An aspartate on an exposed loop marks one end of this site on desulfoferrodoxin, a protein from candidate-phyla bacteria. From there the site crosses a set of strands, where greasy side chains mix with charged ones, and reaches another acidic loop. The binder is an antibody Fv. All structures here are modeled and all outcomes computed, so read every effect on binding as a prediction, not a measurement.

Target sequence: MAPLIKKAIDKNNLTDSERKHIPFITRIETEVTVFCGDGITHPMEDDHWIIFIELFKNGESVEKITLKKTDEPKAVFTLADISDTDTITAHAFCNLHGIWESL

Starting design: VH: QVQLQQSGPGLVKPSQTLSLTCTVAGGSIAGKNIAWSWIRQPAGKGLEWIGRINYDGSADYNPSLKSRVTISVDTSKNQFSLRLSSVTAEDTAVYYCARDYLFITNRPGPMAVWGKGTTVTVSS VL: AIRMTQSPSSLSASVGDRVTITCQASQDISKRLNWYQQKPGKAPKLLIYVATFKVTGVPSRFSGSGFGTDFTFTISSLQPEDIATYYCQQAQSLPATFGQGTKLEIK

The two are predicted to dock like this:
Amino acid sequence: MAPLIKKAIDKNNLTDSERKHIPFITRIETEVTVFCGDGITHPMEDDHWIIFIELFKNGESVEKITLKKTDEPKAVFTLADISDTDTITAHAFCNLHGIWESL
Amino acid sequence: QVQLQQSGPGLVKPSQTLSLTCTVAGGSIAGKNIAWSWIRQPAGKGLEWIGRINYDGSADYNPSLKSRVTISVDTSKNQFSLRLSSVTAEDTAVYYCARDYLFITNRPGPMAVWGKGTTVTVSS
Amino acid sequence: AIRMTQSPSSLSASVGDRVTITCQASQDISKRLNWYQQKPGKAPKLLIYVATFKVTGVPSRFSGSGFGTDFTFTISSLQPEDIATYYCQQAQSLPATFGQGTKLEIK
Repeated sequence: MAPLIKKAIDKNNLTDSERKHIPFITRIETEVTVFCGDGITHPMEDDHWIIFIELFKNGESVEKITLKKTDEPKAVFTLADISDTDTITAHAFCNLHGIWESL
Repeated sequence: QVQLQQSGPGLVKPSQTLSLTCTVAGGSIAGKNIAWSWIRQPAGKGLEWIGRINYDGSADYNPSLKSRVTISVDTSKNQFSLRLSSVTAEDTAVYYCARDYLFITNRPGPMAVWGKGTTVTVSS
Repeated sequence: AIRMTQSPSSLSASVGDRVTITCQASQDISKRLNWYQQKPGKAPKLLIYVATFKVTGVPSRFSGSGFGTDFTFTISSLQPEDIATYYCQQAQSLPATFGQGTKLEIK
């Protein structure tokens, strides 16, 4: 069975699970920040945490940041070559609930 | 570096249409996941978001102004514009244009790039 | 529309003081809260976004915190150049809305 990348079913009406797991992206010029999740802070605990946040530009992975259980569920990326025409997406990997893609 | 250059008249008579233009320098107005906003500030008062035009040509307006406001884009001139109809003295303010960061959803973004503002007085 | 309430409306403090400004949203906005500085005669300048992230080049004395409805902006050691009006702005839903502002002055 292929690994599933989980996405919002209805991006205008997120479930609580989606609000906790879907990373949200903010961009200021060349700086891209990602916080997990979109409406509910994901726990960062010994048995339940975000393992990594991975950033994609135009569908291609540009960087993956591995988080410790003591970190906040966030990542900051600097993309010197980012343009106004680039599409930015992110993945967040929860150890219990799989990989989730930004809206 | 993106810069926003504002133009337009500073004096408008009551009942007329206020028309302002903002030119994008150092970047493209057609950038994906970008919206272009207008914000105003009466003297000594706070900031009021007027609306924005999204890269796909759709617009979002503050409900308080929706019936009177139109925001448009001219990609050939790398410009976006504000029209506010039927102005009164209450529309006297400094008007700013700004770049609204990534709008993937129906959300406002942080505005890191602002024009320097245009003082508009509505007076007979 | 989401209402943003800032406190205090004005504040006088001495150089070196710790300054705290609060912002309360009328509903849950997660971390979608931005802080702007506006000096007289100038456009607002974004300092902090997503409640806690500093824009590159913003001095280390500025910080933000909060989640949900209650947010705090802090200047750890006030400097003379920090005289300005500070605004919060929610980024959760349209229309974008700002707090009414906090005018900061030096004693």

H: and L: mark the binder's heavy and light chains, and residues without a prefix belong to the target. Numbering runs sequentially along each chain, without an antibody scheme.

At the start, H:Arg99 forms salt bridges with Glu29 and with that aspartate, Asp84, while H:Arg107 and L:Arg32 pair with Asp38. H:Tyr101 rests on Arg27, and L:Tyr49 and L:Phe53 cover the strands around Thr33. Each candidate is made from, and compared with, the best design so far.

Q: Would H:Lys32 to Arg, H:Val113 to Leu and L:Val50 to Ser tighten or loosen the predicted grip on the target?

A: Tighten it, and all three are carried forward. In CDR-H1, H:Arg32 keeps the backbone hydrogen bond to Asp84 but leaves Thr85. H:Leu113 only grazes Glu29, as valine did, and L:Ser50 gives up packing on Phe24 and Thr26. The gain may lie in CDR-H3, where H:Ile104 now reaches Phe24, H:Tyr101 hydrogen-bonds to Arg27 and H:Thr105 to Asn12. No single edit can be credited.

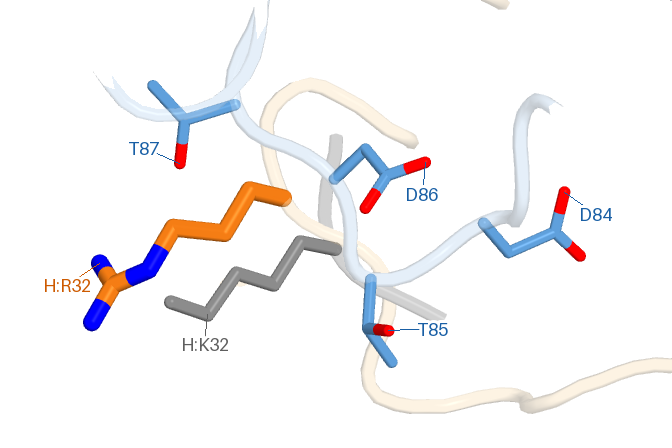
H:Lys32 to Arg near Asp84, Thr85 and Thr87, with the old side chain gray, the new one orange and target residues blue. Dashes in these pictures mark polar contacts in a single prediction; the description keeps to bonds found in a majority of the models.

Q: Are H:Gly31 to Gln and H:Arg107 to Phe together predicted to be enhancing, neutral or detrimental for affinity?

A: Strongly detrimental. The candidate has no reliable placement on the target, so its contacts cannot be read. Phenylalanine cannot replace the salt bridge from H:Arg107 to Asp38, and glutamine may crowd the spot where H:Gly31 skimmed Asp84 and Thr85.

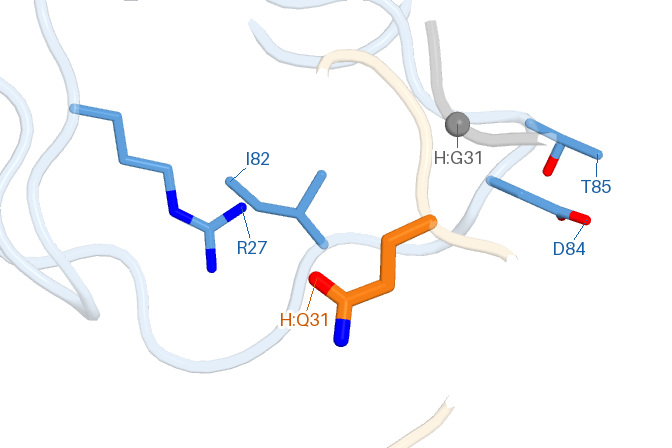
H:Gly31 to Gln near Asp84 and Thr85.

Q: Should I expect H:Thr105 to Pro and H:Leu113 to Ala to boost binding?

A: No, expect a decline. Proline lacks threonine's hydroxyl and trades the hydrogen bond to Asn12 for packing on Lys11, while H:Ala113 falls short of Glu29. H:Tyr101 loses its bond to Arg27 and H:Pro110 leaves Thr26 and Ile28, suggesting that CDR-H3 sits less well.

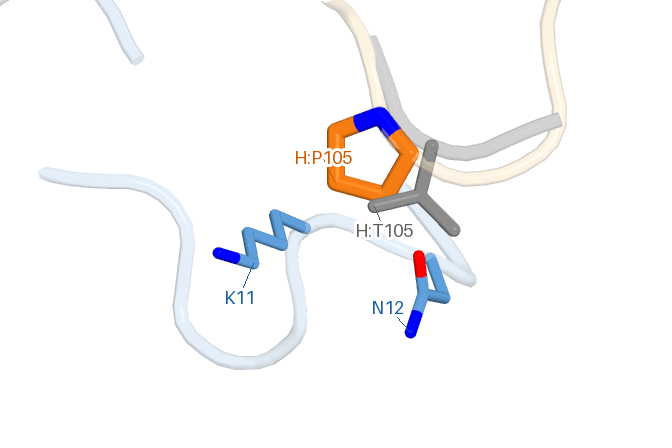
H:Thr105 to Pro beside Lys11 and Asn12.

Q: How would H:Trp36 to Thr and H:Asn106 to Arg change the modeled interaction?

A: They would strengthen it, and both are kept. The longer H:Arg106 packs and hydrogen-bonds against Asn12, taking over from H:Thr105, where asparagine had no lasting contact. H:Ser28 gains a backbone hydrogen bond to Asp84, though H:Arg99 lets go of Glu29. Neither residue at H:36 holds the target, so any effect there is probably indirect.

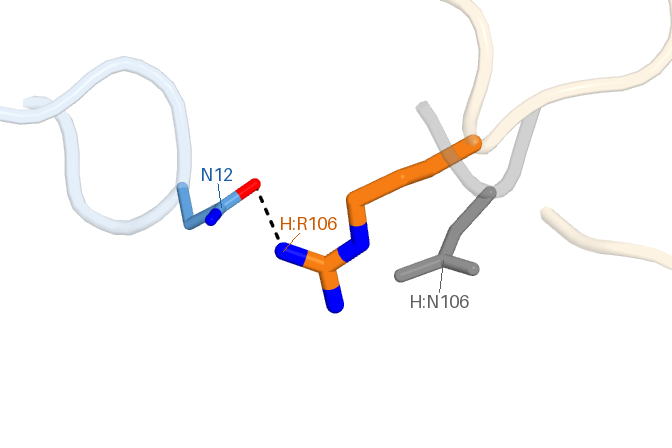
H:Asn106 to Arg beside Asn12.

Q: Do H:Ile104 to Leu, H:Arg106 to Gln and L:Ser30 to Glu raise predicted binding?

A: They do, and this becomes the best design so far. H:Leu104 keeps Phe24 and Leu103 and also reaches Lys11. H:Gln106 exchanges Asn12 for a hydrogen bond to the Lys11 backbone. In CDR-L1, L:Glu30 brings the charge and reach for a salt bridge with Arg19, and adds packing on Ile40. Its neighbors L:Lys31 and L:Arg32 settle onto Gly39, the lysine with a backbone hydrogen bond.

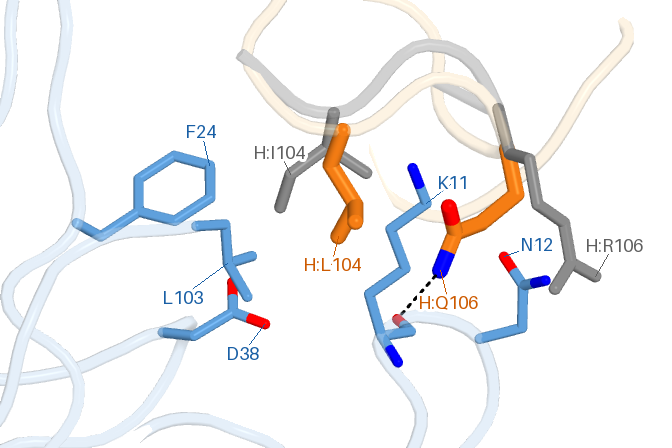
H:Ile104 to Leu and H:Arg106 to Gln among Lys11, Asn12, Phe24 and Leu103.

Q: With H:Gly31 to Ser, H:Asn33 to Tyr and H:Pro110 to Tyr, is the candidate predicted to bind more tightly than the best design so far?

A: No, far less tightly. Modeling finds no dependable binding arrangement. H:Gly31 only brushed Asp84, H:Pro110 only brushed Thr26, and H:Asn33 had no stable contact, so lost contacts explain little. Added bulk or altered loop shapes may be responsible.

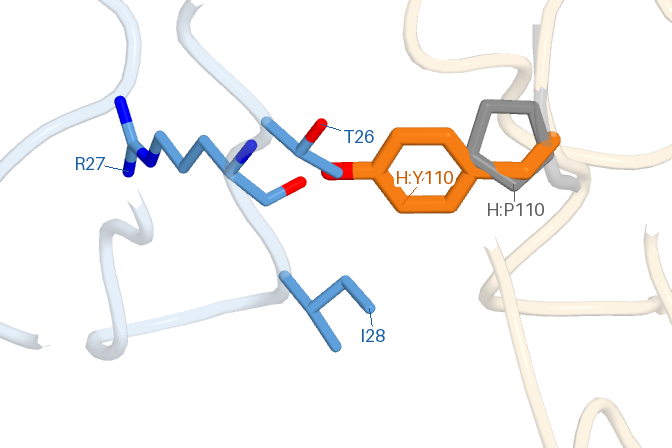
H:Pro110 to Tyr near Thr26, Arg27 and Ile28, with the candidate laid onto the earlier design's pose.

Q: Would H:Gly27 to Tyr, H:Gly31 to Thr and H:Arg99 to Phe tighten or loosen the modeled grip?

A: Loosen it greatly. H:Tyr27 gains packing and a hydrogen bond with Arg27, and H:Thr31 leans on Asp84. But uncharged H:Phe99 forfeits the salt bridge to Asp84, and H:Ser28, H:Arg32 and H:Ile34 lose that residue too. The new contacts seem poor compensation for the network around the aspartate.

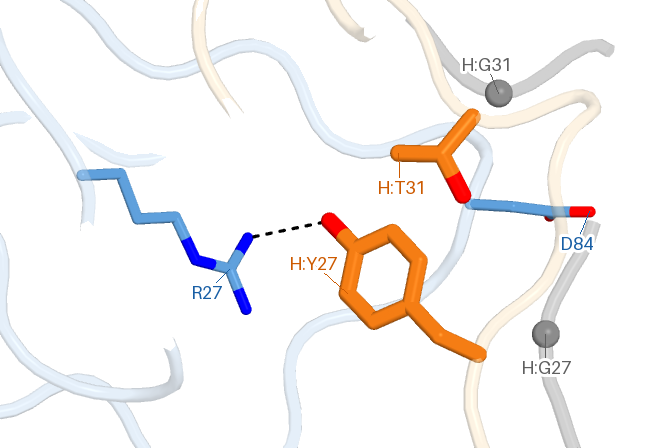
H:Gly27 to Tyr and H:Gly31 to Thr near Arg27 and Asp84.

Q: Is the computed effect of H:Gly27 to Val, H:Ser28 to Met and H:Tyr101 to Lys enhancing, neutral or detrimental?

A: Severely detrimental. H:Tyr101 lay against Arg27 and hydrogen-bonded to both it and Asp84. Lysine instead puts a positive charge beside Arg27, which probably repels it. H:Val27 gains packing on Asp84, but H:Met28 loses the backbone hydrogen bond there.

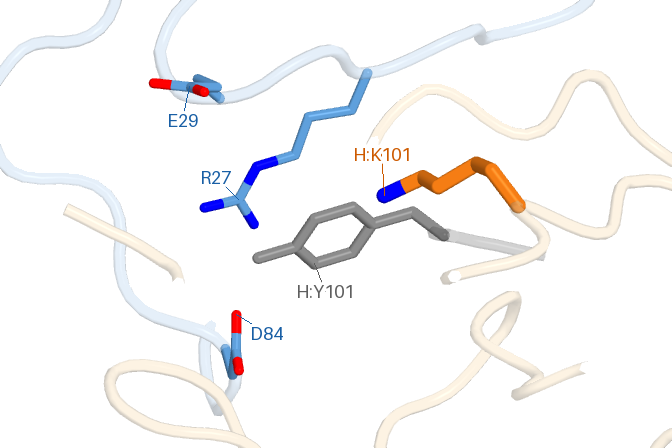
H:Tyr101 to Lys near Arg27, Glu29 and Asp84.

Q: Should I expect a boost from H:Arg99 to Ser, L:Tyr49 to Phe and L:Phe53 to Met?

A: No, expect a steep decline. Short, neutral H:Ser99 drops the Asp84 salt bridge. In the framework, L:Phe49 lacks the hydroxyl that bonded to Thr33 and trades Ile28 for Phe35. In CDR-L2, L:Met53 keeps Phe35 and Lys74 but loses Thr33. The binder shifts, with L:Lys31 gaining Ile40 and Thr41 while CDR-H1 loses its hold on Asp84.

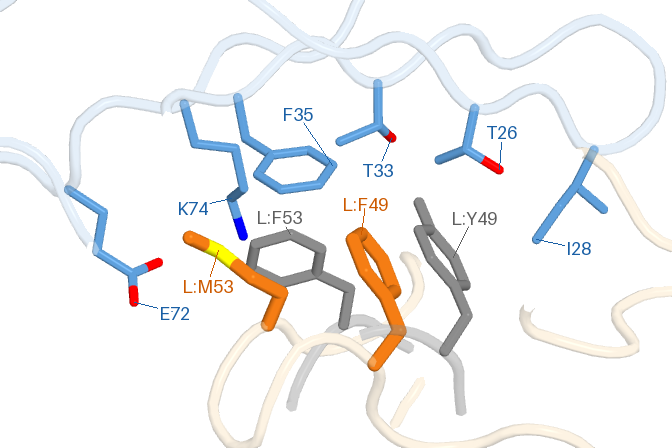
L:Tyr49 to Phe and L:Phe53 to Met over Thr26, Ile28, Thr33, Phe35 and Lys74.

Q: How would H:Gln106 to Arg and L:Lys31 to Ile change the predicted interaction?

A: They would weaken it. The bond from H:106 to the Lys11 backbone goes, and arginine does not regain Asn12, so its earlier contact seems to depend on its surroundings. L:Ile31 still packs on Phe35 and Gly39 but loses the backbone hydrogen bond to Gly39, perhaps because a branched side chain changes the loop's shape.

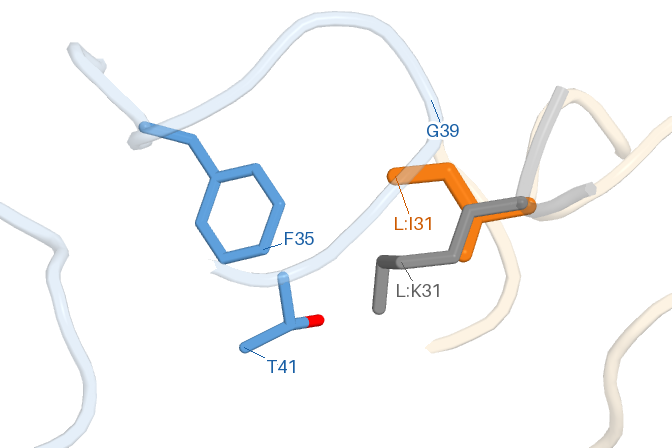
L:Lys31 to Ile beside Phe35, Gly39 and Thr41.

Q: Do H:Ile34 to Leu, H:Arg107 to Thr and L:Glu30 to Asp raise computed affinity?

A: They don't; they lower it sharply. H:Leu34 still touches Asp84, but H:Thr107 has neither the length nor the charge to pair with Asp38. L:Asp30 keeps its charge yet loses Arg19 and Ile40, apparently being too short. H:Tyr101 also loses its hydrogen bonds.

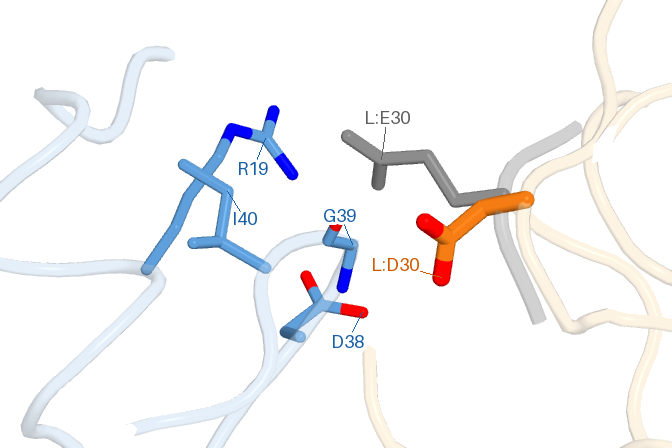
L:Glu30 to Asp near Arg19, Gly39 and Ile40.

Q: Is a candidate with H:Tyr101 to Trp, L:Lys31 to Ile and L:Arg32 to Phe expected to bind more tightly than the best design so far?

A: No, less tightly. H:Trp101 packs on Arg27 without tyrosine's hydrogen bonds, and L:Ile31 again loses the backbone bond to Gly39. L:Phe32 gains Phe24 and removes a positive charge near Arg19, but sacrifices the salt bridge and hydrogen bond with Asp38. Greasy contact seems not to repay the lost polar bonds.

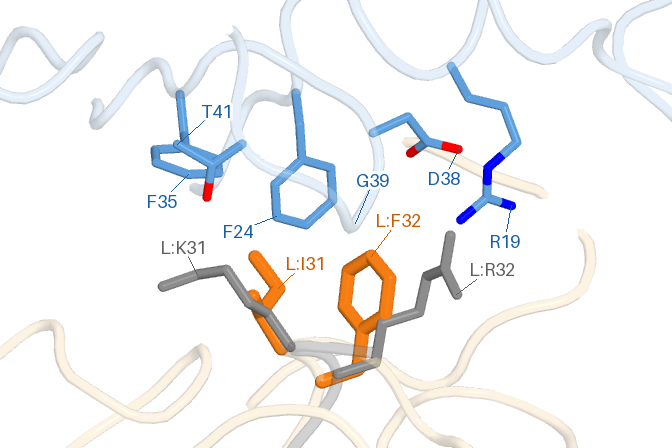
L:Lys31 to Ile and L:Arg32 to Phe among Arg19, Phe24, Asp38 and Gly39.

Q: Would H:Leu104 to Ile and H:Gln106 to Arg tighten or loosen the predicted grip?

A: Loosen it. H:Ile104 retains Leu103 but loses Lys11 and Phe24, and H:Arg106 again finds no lasting partner. This candidate restores the earlier CDR-H3 while keeping L:Glu30, so it supports the leucine and glutamine as a pair without separating their effects.

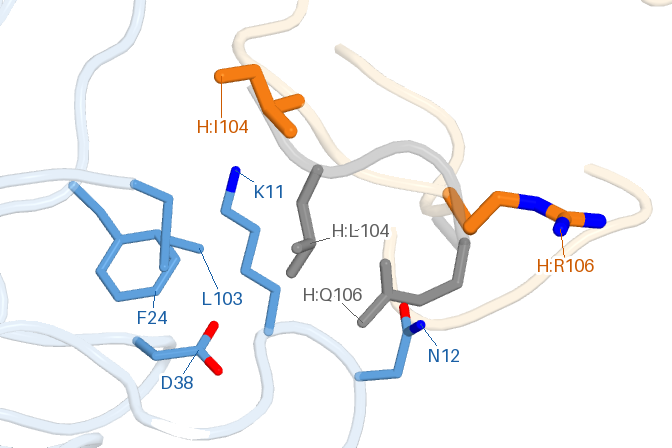
H:Leu104 to Ile and H:Gln106 to Arg near Lys11, Asn12, Phe24 and Leu103.

Q: Are H:Arg32 to Tyr, H:Arg99 to Tyr and H:Arg107 to Lys modeled as enhancing, neutral or detrimental for affinity?

A: Highly detrimental. H:Tyr32 keeps the backbone bond to Asp84 and packing on Thr87, but loses arginine's hydrogen bond to Thr87. H:Tyr99 and H:Lys107 hardly meet Asp84 and Asp38, and both salt bridges vanish. Lysine's failure to pair suggests that H:107 needs arginine's reach and broad charged tip.

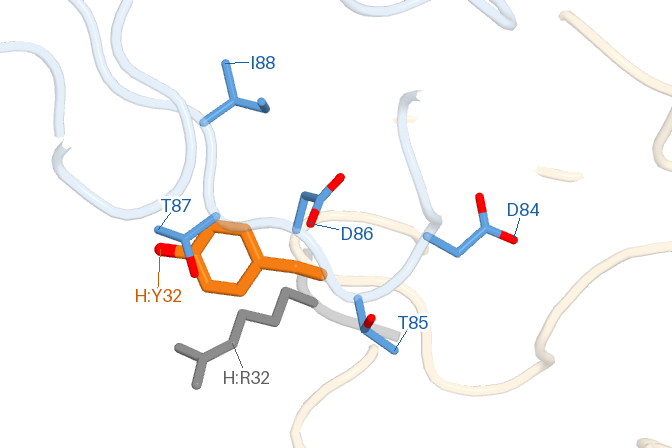
H:Arg32 to Tyr beside Asp84, Thr85 and Thr87.

Q: Should I expect H:Gln106 to Asn, L:Tyr49 to Gln and L:Phe53 to Ile to boost binding?

A: No, expect a large drop. The shorter H:Asn106 misses the Lys11 backbone and just skims Asn12. L:Gln49 hydrogen-bonds to Thr26 but abandons Ile28 and Thr33, and L:Ile53 also leaves Thr33. Flat aromatic rings probably cover these strands better.

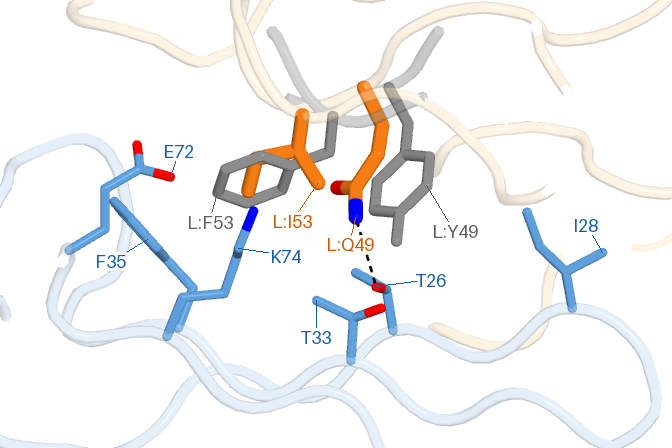
L:Tyr49 to Gln and L:Phe53 to Ile over Thr26, Ile28, Thr33 and Phe35.

Q: How would H:Arg99 to Ser, H:Tyr101 to Phe and H:Phe103 to Leu change the computed interaction?

A: They would weaken it greatly. Serine again loses the Asp84 salt bridge. H:Phe101 still lies on Arg27 but has no hydroxyl to bond with it or Asp84. The smaller H:Leu103 scarcely reaches Ile25, where phenylalanine packed. Any of these losses could contribute.

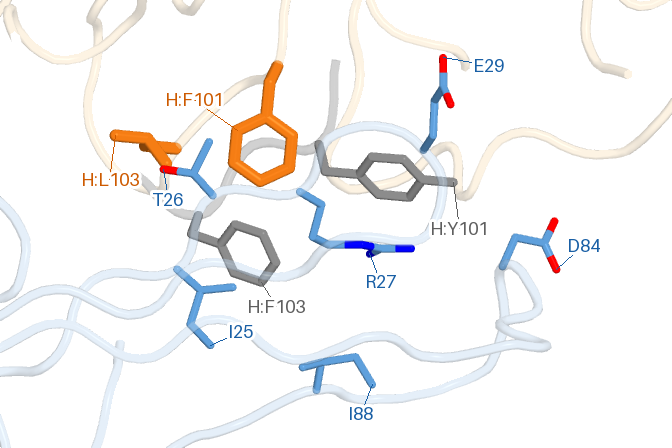
H:Tyr101 to Phe and H:Phe103 to Leu near Ile25, Arg27 and Asp84.

Q: Do L:Glu30 to His, L:Phe53 to Thr and L:Val55 to Ile raise predicted binding?

A: They don't; they lower it substantially. Without a negative charge, L:His30 loses Arg19, and it also leaves Ile40. Small L:Thr53 gives up Phe35 and only grazes Thr33 and Lys74. L:Ile55 packs on Ile28 as valine did, making it the least likely cause.

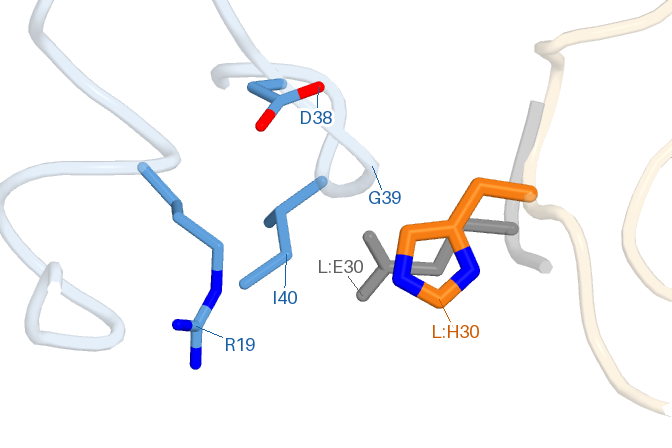
L:Glu30 to His near Arg19, Gly39 and Ile40.

Q: With H:Thr105 to Asn and H:Pro110 to Tyr, is the candidate modeled to bind more tightly than the best design so far?

A: No, much less tightly. No trustworthy complex emerges, although H:Thr105 had no stable contact and H:Pro110 only skimmed Thr26. Both candidates with H:Tyr110 lose a clear placement, which suggests that proline shapes CDR-H3 or that tyrosine does not fit, though the edit never appears alone.

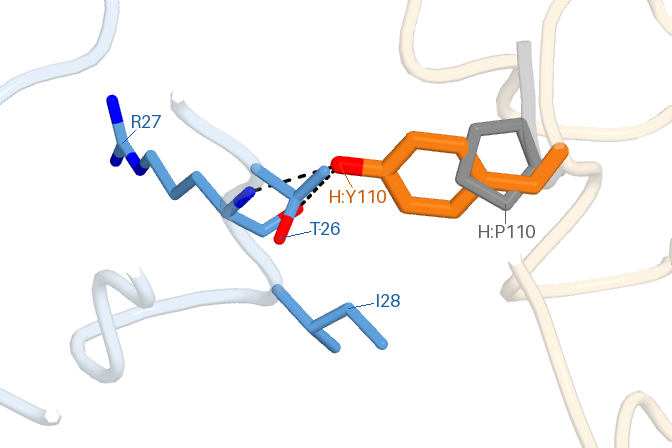
H:Pro110 to Tyr near Thr26, Arg27 and Ile28.

The best design overall comes from the fifth candidate. It carries H:Arg32, H:Thr36, H:Leu104, H:Gln106, H:Leu113, L:Glu30 and L:Ser50. Its interface is modeled with confidence, and it is predicted to bind far better than the start.

Final design: VH: QVQLQQSGPGLVKPSQTLSLTCTVAGGSIAGRNIATSWIRQPAGKGLEWIGRINYDGSADYNPSLKSRVTISVDTSKNQFSLRLSSVTAEDTAVYYCARDYLFLTQRPGPMALWGKGTTVTVSS VL: AIRMTQSPSSLSASVGDRVTITCQASQDIEKRLNWYQQKPGKAPKLLIYSATFKVTGVPSRFSGSGFGTDFTFTISSLQPEDIATYYCQQAQSLPATFGQGTKLEIK

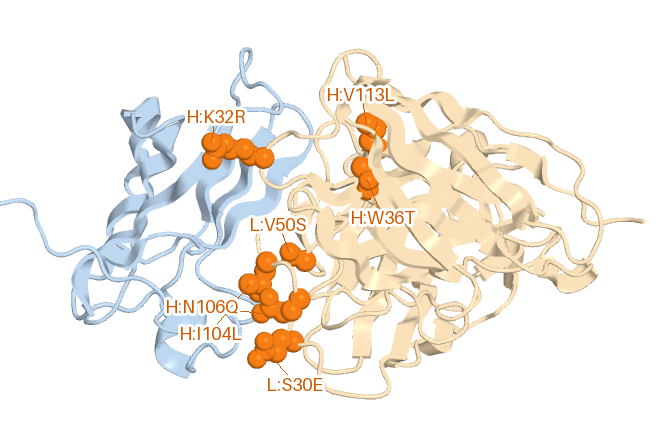
The whole final complex, with the target pale blue, the binder pale orange and side chains that differ from the start as orange spheres.

Since edits always come in groups, preferences at single positions are inferences. The predictions favor long charged side chains facing the target's charges: H:Arg99 for Asp84, H:Arg107 and L:Arg32 for Asp38, and L:Glu30 for Arg19. They also favor H:Tyr101, whose ring rests on Arg27 while its hydroxyl offers hydrogen bonds, and a CDR-H1 backbone lying close to Asp84.

Across the strands, the models prefer aromatic L:Tyr49 and L:Phe53 around Thr33, with H:Phe103 on Ile25. They pair greasy H:Leu104 on Phe24 and Leu103 with polar H:Gln106 at the Lys11 backbone, and keep L:Lys31 against Gly39.

The predictions argue against shortening or neutralizing the salt-bridge partners, placing a positive charge at H:101, or trading polar bonds for packing alone. They also disfavor shrinking the aromatic side chains or adding bulk at H:Gly27, H:Gly31 and H:Pro110, which hardly contact the target but may set the shape of the loops that do.